Interviewer: What is the target, and what are we starting from? The target's sequence is as follows: MENETIMQIDQIWVRKRGSLIPVPVMAIQYISVVNQHCMIHAGEFTLQVRYNLGTLQEWLPNDVFFRVHRKYVVNAKFVTTLRRNSVNIGEMQFPLSRANRRRLFEVLSQNRIGRRRRKASKPGLGA
The starting antibody Fv, VH and VL, is this: VH: EVQLQESGPSLVKPSQTLSLTCSVTGDSIEKGVWSWIRKFPGNKLEYMGYIGYNDYTYYHPSLKSRISITRDTSKNQYYLQLNSVTTEDTATYYCASSGLAVWGAGTTVTVSS VL: DIVLTQSPATLSVTPGDSVSLSCRASQSVESNLHWYQQKSHESPRLLIKYASQRASGIPSRFSGSGSGTDFTLSINSVETEDFGMYFCQQNDEEHLTFGGGTKLEIK

A model of the two together, with the target as the first chain:
Amino acid sequence: MENETIMQIDQIWVRKRGSLIPVPVMAIQYISVVNQHCMIHAGEFTLQVRYNLGTLQEWLPNDVFFRVHRKYVVNAKFVTTLRRNSVNIGEMQFPLSRANRRRLFEVLSQNRIGRRRRKASKPGLGA
Amino acid sequence: EVQLQESGPSLVKPSQTLSLTCSVTGDSIEKGVWSWIRKFPGNKLEYMGYIGYNDYTYYHPSLKSRISITRDTSKNQYYLQLNSVTTEDTATYYCASSGLAVWGAGTTVTVSS
Amino acid sequence: DIVLTQSPATLSVTPGDSVSLSCRASQSVESNLHWYQQKSHESPRLLIKYASQRASGIPSRFSGSGSGTDFTLSINSVETEDFGMYFCQQNDEEHLTFGGGTKLEIK
């Protein structure tokens, strides 16, 4: 199987120290760049890998995982708050570049909890 | 602030099913990762597993044939079920929030005839 | 499994002493190592995350260092409330493991 269009894939496989490690896509909350490595934050574990962030992003569903900053990819399903220049997963805050805010907002608005122009399930009084 | 509290029986007979509840306040369990850990007599800690977004679960391989972790987001509770217990399952059981940052008070379960 | 070996098993000190507790991993866990305190009849309390980052509300007398396989928890000027068990824990893989603990007790 090639580079995986992810809707049909439950996990990605990453190489670490000569082993292939499966990472469940549904468990991935965010991916960060630290000191020339990527850190995949999934479930209760954190996997340090030697891939660039763009490569990892290509393996993941692009309607779920968004590049919010040059150092961060976030899973939109875990986003709790969208702010002016940042986005939150719980207490974790990520810087959000202007170029990416509009795209992330569109995706969050399409999810059942965030449809804007509808009176969907949202009570109509946002913060 | 997040608070967790375990509840369930303190005594279970061998071969029965151990069922525990973790009640969570101060945060929604719908998002995040919610764990079970146990501490055996002698202070040995064992990570048992978690439940996360969309009911994804992870279980310790040694427990995988007899463990189940589930949740009810409407009650903000998640559950541990451990089948076919033996005296070796006697432990204090803890639930914990994402990153194991906040732990419940713990509940001691004795498996004995 | 990644085995975490803590030493010493017991450390007897007088309040005011400075101490170091060791955790050694059977393979590199990078910086994915965390420290907990557990006092008698209490639940574990997260002290240090990712080798060196103090958790919220943790006094500055607690510090952590190390990476790879060798990690140290340091307590500068031990206070009476610091006595209890200390555990390290790794999350470098999905199967999380804990060390056997170090008991810090009053001399």

Designer: The target is a putative LytTR family DNA-binding protein from the bacterium Flavihumibacter petaseus, perhaps just one domain of it. LytTR domains typically bind DNA in bacterial gene regulators. Nobody has made or tested any binder discussed here; every structure and every effect on binding is a computed prediction. Residues are counted sequentially along each chain.

Interviewer: Where does the antibody sit?

Designer: Mostly on strands and loops of the target, with a helical edge. VH covers a greasy patch of P24, M26, A27 and F78, and reaches G43 and E44. VL runs along E44, F45 and T46 toward the basic pair K16 and R17. E44 lies between the two chains.

Interviewer: Take a mutant with three VL mutations: S28D in CDR-L1, and N91M and E94M in CDR-L3. What do the old residues do?

Designer: S28 makes a backbone H-bond to R17. N91 bonds through its side chain to the backbone of E44, pairs backbone to backbone with T46, and touches F45, as does E94. The mutant is computed to be strongly unfavorable, so the parent stays. The model gives no reliable pose, so there are no new contacts to read. One likely factor is that methionine can't replace the polar bond N91 makes.

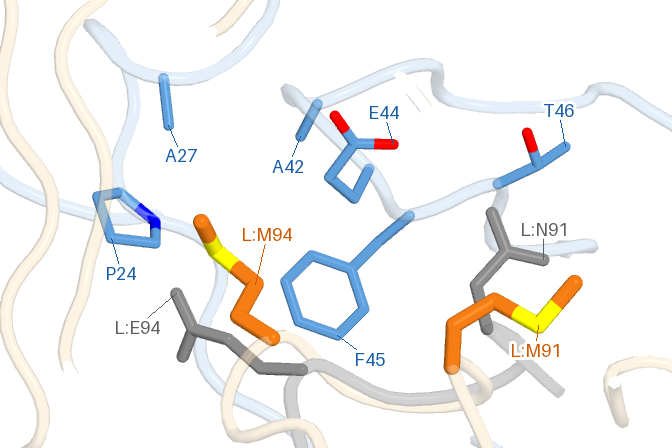
VL N91M and E94M beside target residues E44, F45 and T46, with old side chains gray, new ones orange and the target blue. Only one of the repeated predictions is pictured each time, with dashes for its possible hydrogen bonds; the text counts only contacts that most of the models share.

Interviewer: Next, VH K31N in CDR-H1 and L100F in CDR-H3, with VL L96P in CDR-L3.

Designer: K31 lies against F78 and bonds to the backbone of V79. L100 only grazes E44, while L96 sits firmly on it. With all three changed, the modelled interface deteriorates, and the parent is kept. N31 now just grazes K77, F100 leans on E44, and P96 shifts to F45. VH Y53 and Y58 and VL E93 gain contacts, but N91 loses F45. Asparagine is shorter than lysine, which probably explains the lost reach at position 31.

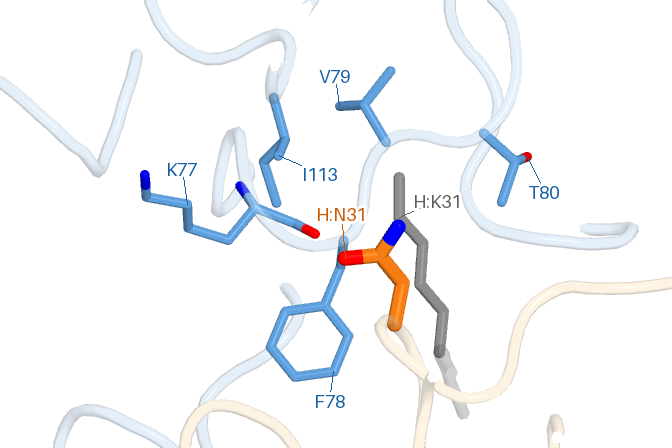
VH K31N near target residues K77, F78, V79 and T80.

Interviewer: What about VH Y53L in CDR-H2 and A101K in CDR-H3, plus VL D92S in CDR-L3?

Designer: Y53 covers K77 and F78, A101 has no steady contact, and D92 forms a salt bridge with K16 and R17. This mutant is predicted to stabilize the complex, so it becomes the parent, and all three mutations carry forward. L53 keeps the same two neighbours. K101 forms a salt bridge with E91, a plausible source of the gain since the charges are opposite. S92 has only light contacts, but VL E30 now pairs with K16.

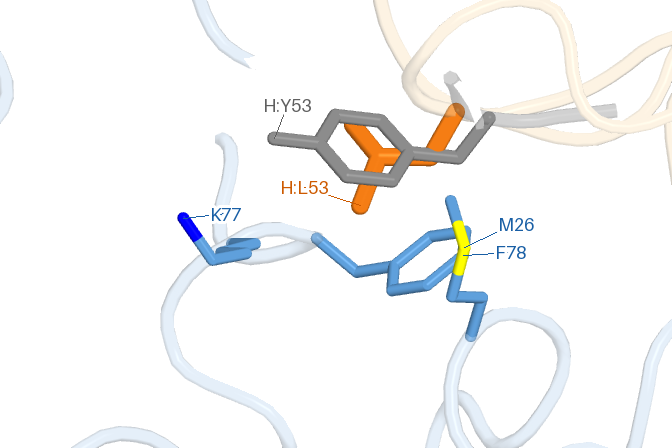
VH Y53L over target residues M26, K77 and F78.

Interviewer: On that parent, try VH S35R in CDR-H1 and S97D in CDR-H3, with VL Y50F in CDR-L2.

Designer: S35 H-bonds to E44, S97 grazes E44, and VL Y50 H-bonds to T46. The combination is computed to be unfavorable, and the parent stands. The binder settles in a different pose, where none of the three new residues holds a steady contact. Arginine is far bulkier than serine, so crowding at position 35 may contribute.

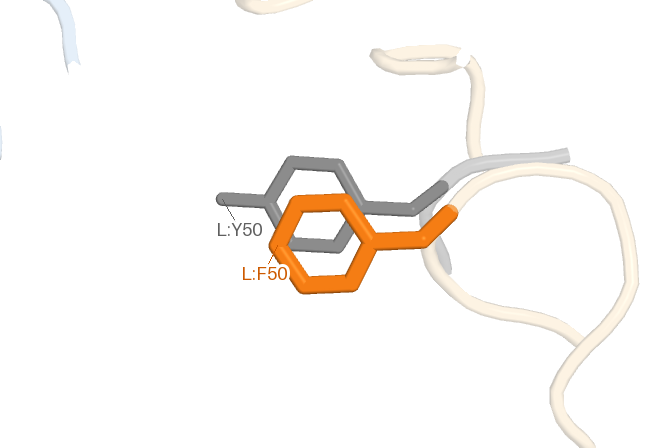
VL Y50F, with the old binder laid onto the new pose and no target residue close enough to be drawn.

Interviewer: Now three mutations in CDR-H2 of VH: Y50K, L53M and D55V.

Designer: Y50 rests on G43, L53 covers K77 and F78, and D55 has no steady contact. The mutant is predicted to destabilize the complex strongly, and it is dropped. With no dependable pose, the contacts can't say which change matters. Losing the aromatic ring at position 50 is one candidate.

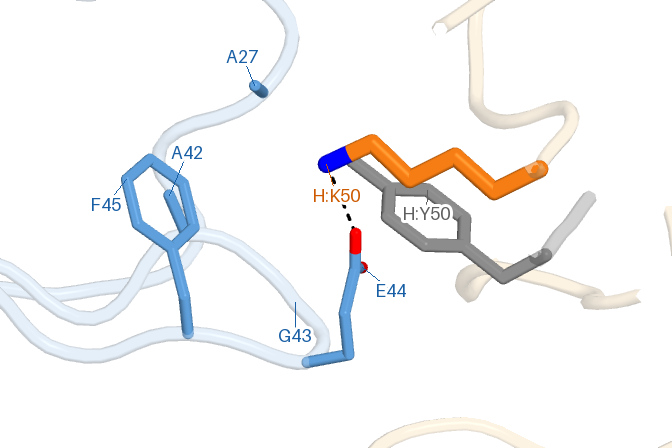
VH Y50K near target residues G43, E44 and F45.

Interviewer: And VH Y50R with S98T in CDR-H3, plus VL N91T?

Designer: Y50 again starts on G43, S98 grazes E44, and N91 has its bonds to E44 and T46 and its contact with F45. The modelled interface deteriorates badly, so the parent remains. R50 moves onto E44, and T98 makes only light contacts. T91 keeps the backbone pairing with T46 but loses the side-chain bond to E44's backbone, perhaps because threonine lacks asparagine's amide. VH V33 and S35 also lose contacts.

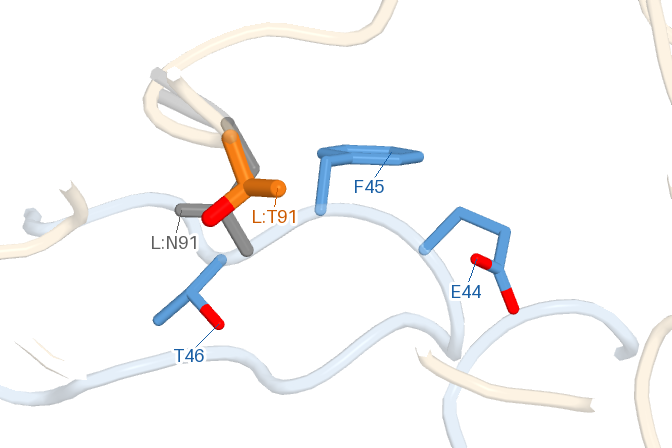
VL N91T beside target residues E44, F45 and T46.

Interviewer: Suppose VH carries K31M and V33D in CDR-H1 and K101N in CDR-H3.

Designer: K31 touches F78 and T80 and bonds to V79's backbone, V33 lies on G43 and E44, and K101 pairs with E91. Together the changes are computed to be strongly unfavorable, and none is kept. No trustworthy pose emerges. D33 would bring a negative charge toward E44, which is also negative, so repulsion is a reasonable suspicion.

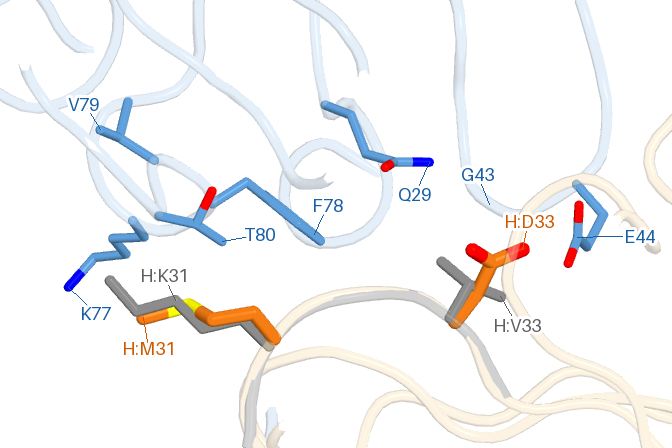
VH K31M and V33D laid onto the earlier design's pose, near target residues G43, E44, F78 and T80.

Interviewer: Then VH S98R, with VL N32D in CDR-L1 and N91D in CDR-L3?

Designer: S98 grazes E44. N32 touches T46 and bonds to its backbone, and N91 makes the contacts already described. This mutant is predicted to be strongly destabilizing to the complex, leaving the parent unchanged. Again the pose is unreliable. Aspartate at position 91 would put like charge near E44, which may hurt, though the three changes can't be separated.

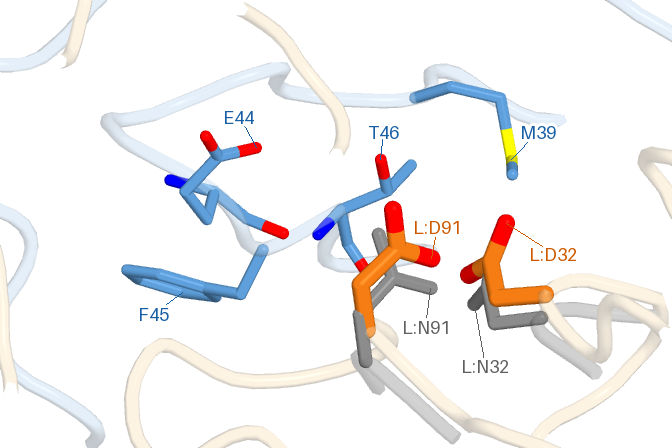
VL N91D and N32D laid onto the earlier design's pose, near target residues E44, F45 and T46.

Interviewer: Consider VH N54E in CDR-H2, with S98D and G99M in CDR-H3.

Designer: N54 sits on M26, S98 grazes E44, and G99 gives E44 a backbone H-bond. The modelled interface deteriorates, and the parent holds. Yet E54 keeps M26 and adds a salt bridge with K77, and M99 keeps the backbone bond. The visible liability is D98, whose negative charge lies close to E44's.

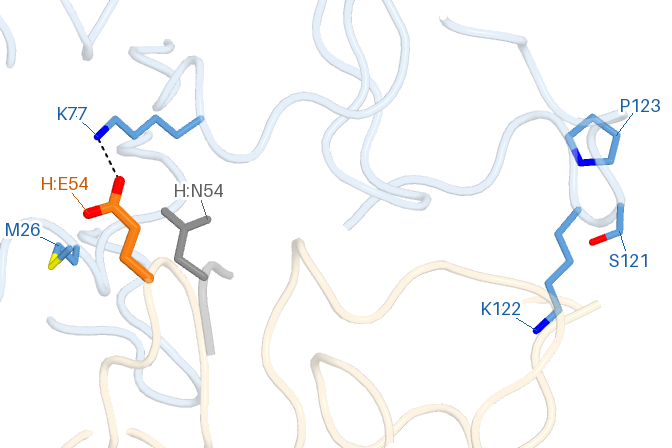
VH N54E near target residues M26 and K77.

Interviewer: How about VH Y50H, VL S28E and VL E93V?

Designer: Y50 lies on G43, S28 H-bonds to R17 through both backbone and side chain, and E93 brushes F45. The trio is computed to be unfavorable, so it isn't adopted. H50 touches G43, E44 and F45, E28 stays with R17, and V93 makes only light contacts. Meanwhile VH S35 and VL L96 lose E44, and VL E94 loses F45. Those losses may outweigh the gains, but the contacts don't show which mutation causes them.

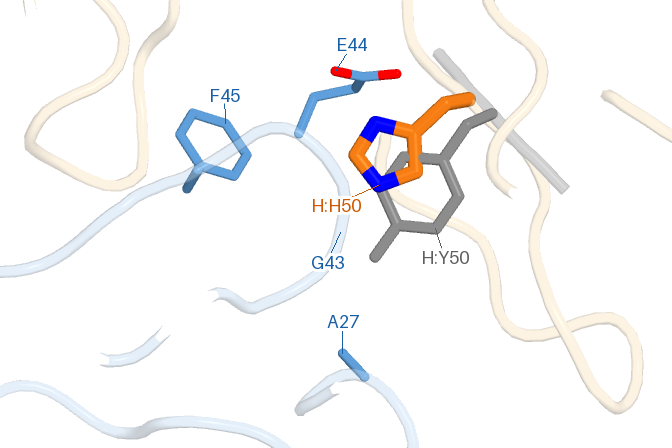
VH Y50H near target residues G43, E44 and F45.

Interviewer: Next, VH S35P, Y50R and S97E.

Designer: S35 H-bonds to E44, Y50 rests on G43, and S97 grazes E44. The mutant is predicted to destabilize the complex by a wide margin, and the parent is retained. P35 only brushes E44; its side chain can't H-bond, a likely part of the loss. R50 sits on E44, E97 has no steady contact, and L53 picks up M26.

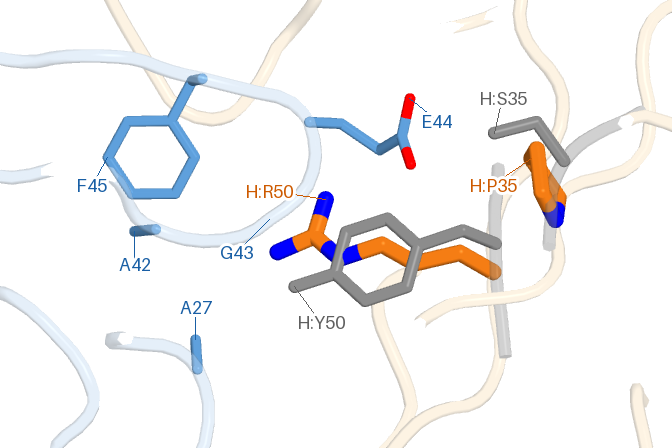
VH Y50R and S35P near target residues G43, E44 and F45.

Interviewer: Now VH V33S, G52L and Y58G, the last two in CDR-H2.

Designer: V33 covers G43 and E44, while G52 and Y58 have no steady contact. The modelled interface improves, and all three mutations join the parent. S33 H-bonds to E44, and L52 reaches A27, G43 and F78. G58 still touches nothing steadily. K31 loses F78, and S35 and VL Y50 lose their H-bonds. A greasy leucine suits A27 and F78, which probably helps offset that.

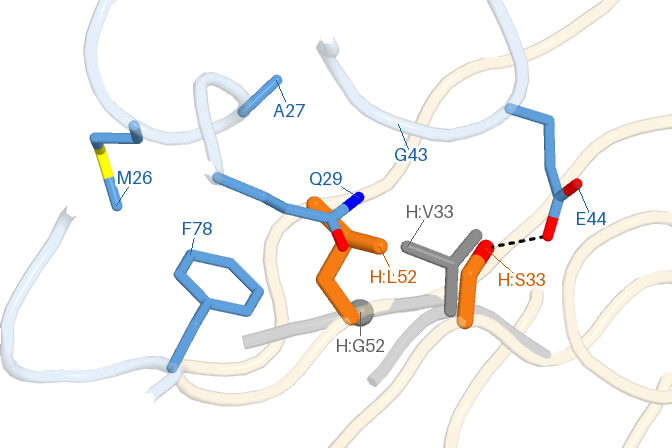
VH V33S and G52L near target residues A27, G43, E44 and F78.

Interviewer: From there, VH L52V, S98K and L100N?

Designer: L52 holds A27, G43 and F78, and both S98 and L100 graze E44. The mutant is computed to be neutral, so the parent stays. V52 keeps only F78, as might be expected of a smaller side chain. K98 H-bonds to Q29 and to the backbone of G43, and N100 still grazes E44. The gains and losses may roughly cancel.

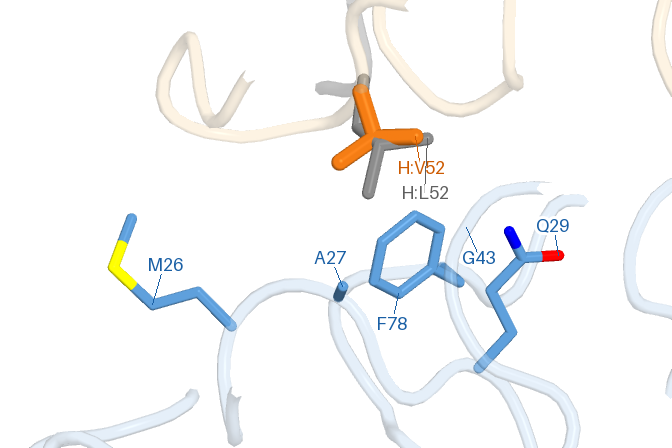
VH L52V near target residues A27, G43 and F78.

Interviewer: And VH L52G, S97T and K101F?

Designer: L52 has the same three neighbours, S97 grazes E44, and K101 pairs with E91. This one is computed to be strongly unfavorable and is set aside. G52 has no steady contact, T97 only grazes E44, and F101 just brushes E91. K31 loses T80, and S33 loses its H-bond to E44. Phenylalanine has no charge to offer E91, but the loss of leucine comes at the same time.

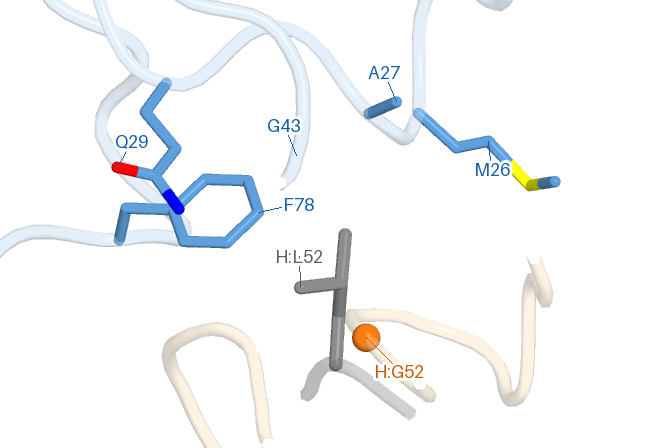
VH L52G near target residues A27, G43 and F78.

Interviewer: What happens with VH L100N, VL Y50S and VL E93V?

Designer: All three old residues make only light contacts: L100 with E44, Y50 with T46, and E93 with F45. The predicted stability of the complex is essentially unchanged, and the parent is kept. N100 and V93 keep those light contacts, while S50 has none that is steady. There was probably little to lose.

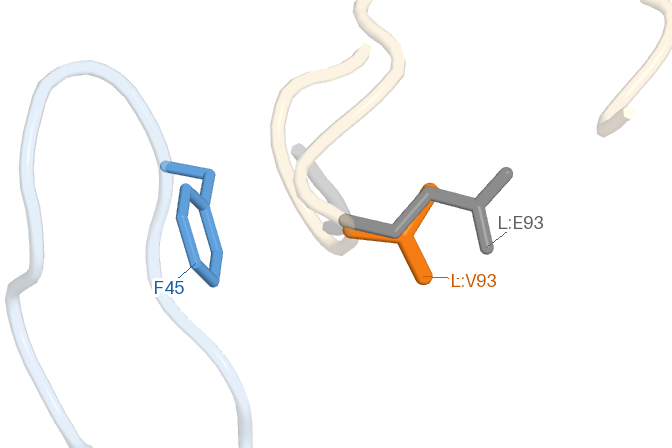
VL E93V beside target residue F45.

Interviewer: Try VH G32N and S35N in CDR-H1, with Y56F in CDR-H2.

Designer: G32 has no steady contact, S35 now only grazes E44, and Y56 covers P24, M26 and A27. The mutant is computed to be favorable; it becomes the parent, with all three mutations carried forward. N35 sits more firmly on E44, plausibly because asparagine is larger than serine. F56 keeps all three neighbours, N32 still touches nothing steadily, and N54 gains F78. S33 gives up some of its contact with E44.

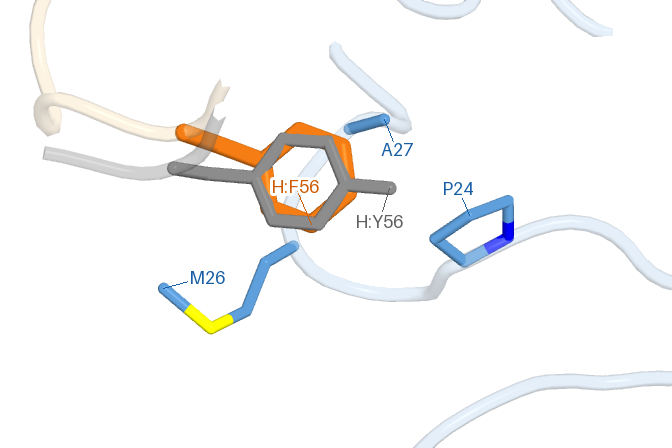
VH Y56F over target residues P24, M26 and A27.

Interviewer: On this parent, VH F56P and L100A, with VL L96E?

Designer: F56 covers P24, M26 and A27, L100 grazes E44, and L96 rests on E44. The modelled interface deteriorates severely, and the parent survives. No reliable pose remains. Glutamate at position 96 would set like charge against E44, a probable problem, though losing the ring at position 56 could matter as well.

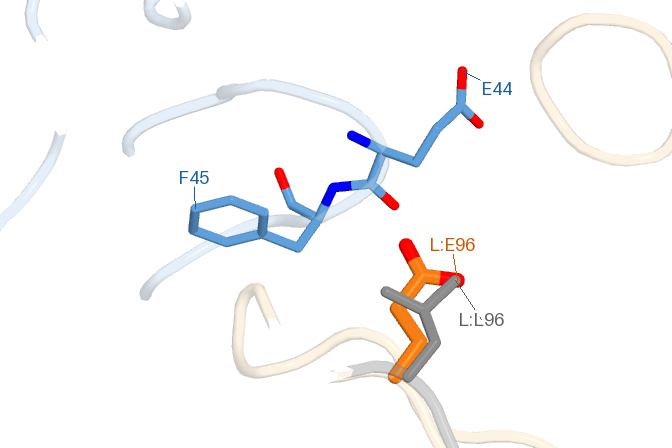
VL L96E laid onto the earlier design's pose, near target residues E44 and F45.

Interviewer: Which design comes out best overall?

Designer: The current parent, which is predicted to be much more favorable than the start. It carries G32N, V33S, S35N, G52L, Y53L, Y56F, Y58G and A101K in VH, and D92S in VL. Its full sequence reads: VH: EVQLQESGPSLVKPSQTLSLTCSVTGDSIEKNSWNWIRKFPGNKLEYMGYILLNDFTGYHPSLKSRISITRDTSKNQYYLQLNSVTTEDTATYYCASSGLKVWGAGTTVTVSS VL: DIVLTQSPATLSVTPGDSVSLSCRASQSVESNLHWYQQKSHESPRLLIKYASQRASGIPSRFSGSGSGTDFTLSINSVETEDFGMYFCQQNSEEHLTFGGGTKLEIK

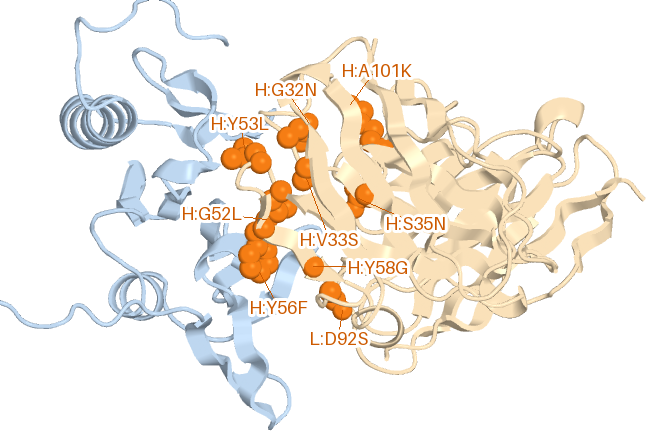
The whole final complex, with the target pale blue, the binder pale orange and the side chains that differ from the start shown as orange spheres.

Interviewer: So what does this target want from a binder?

Designer: On the greasy patch of P24, M26, A27 and F78, the predictions favor leucine at VH 52 and 53 and an aromatic ring at VH 56. Valine at 52 looks tolerable in its one combination; glycine there, and proline at 56, appear only in strongly unfavorable mutants.

Around E44, they favor small or medium polar residues at VH 33 and 35, tyrosine at VH 50, and asparagine at VL 91. Every replacement tried at those last two positions comes in an unfavorable mutant. Added acids near E44, at VH 33, 97 or 98 or VL 91 or 96, are best avoided: each appears only in unfavorable company.

At the edges, lysine at VH 101 suits E91, and acidic E30 in VL suits K16 and R17. Keeping K31 in VH also looks prudent. VH L100N and VL E93V seem to matter little, since each appears in a neutral mutant. Because the mutations always come in threes, these are leanings, not isolated effects.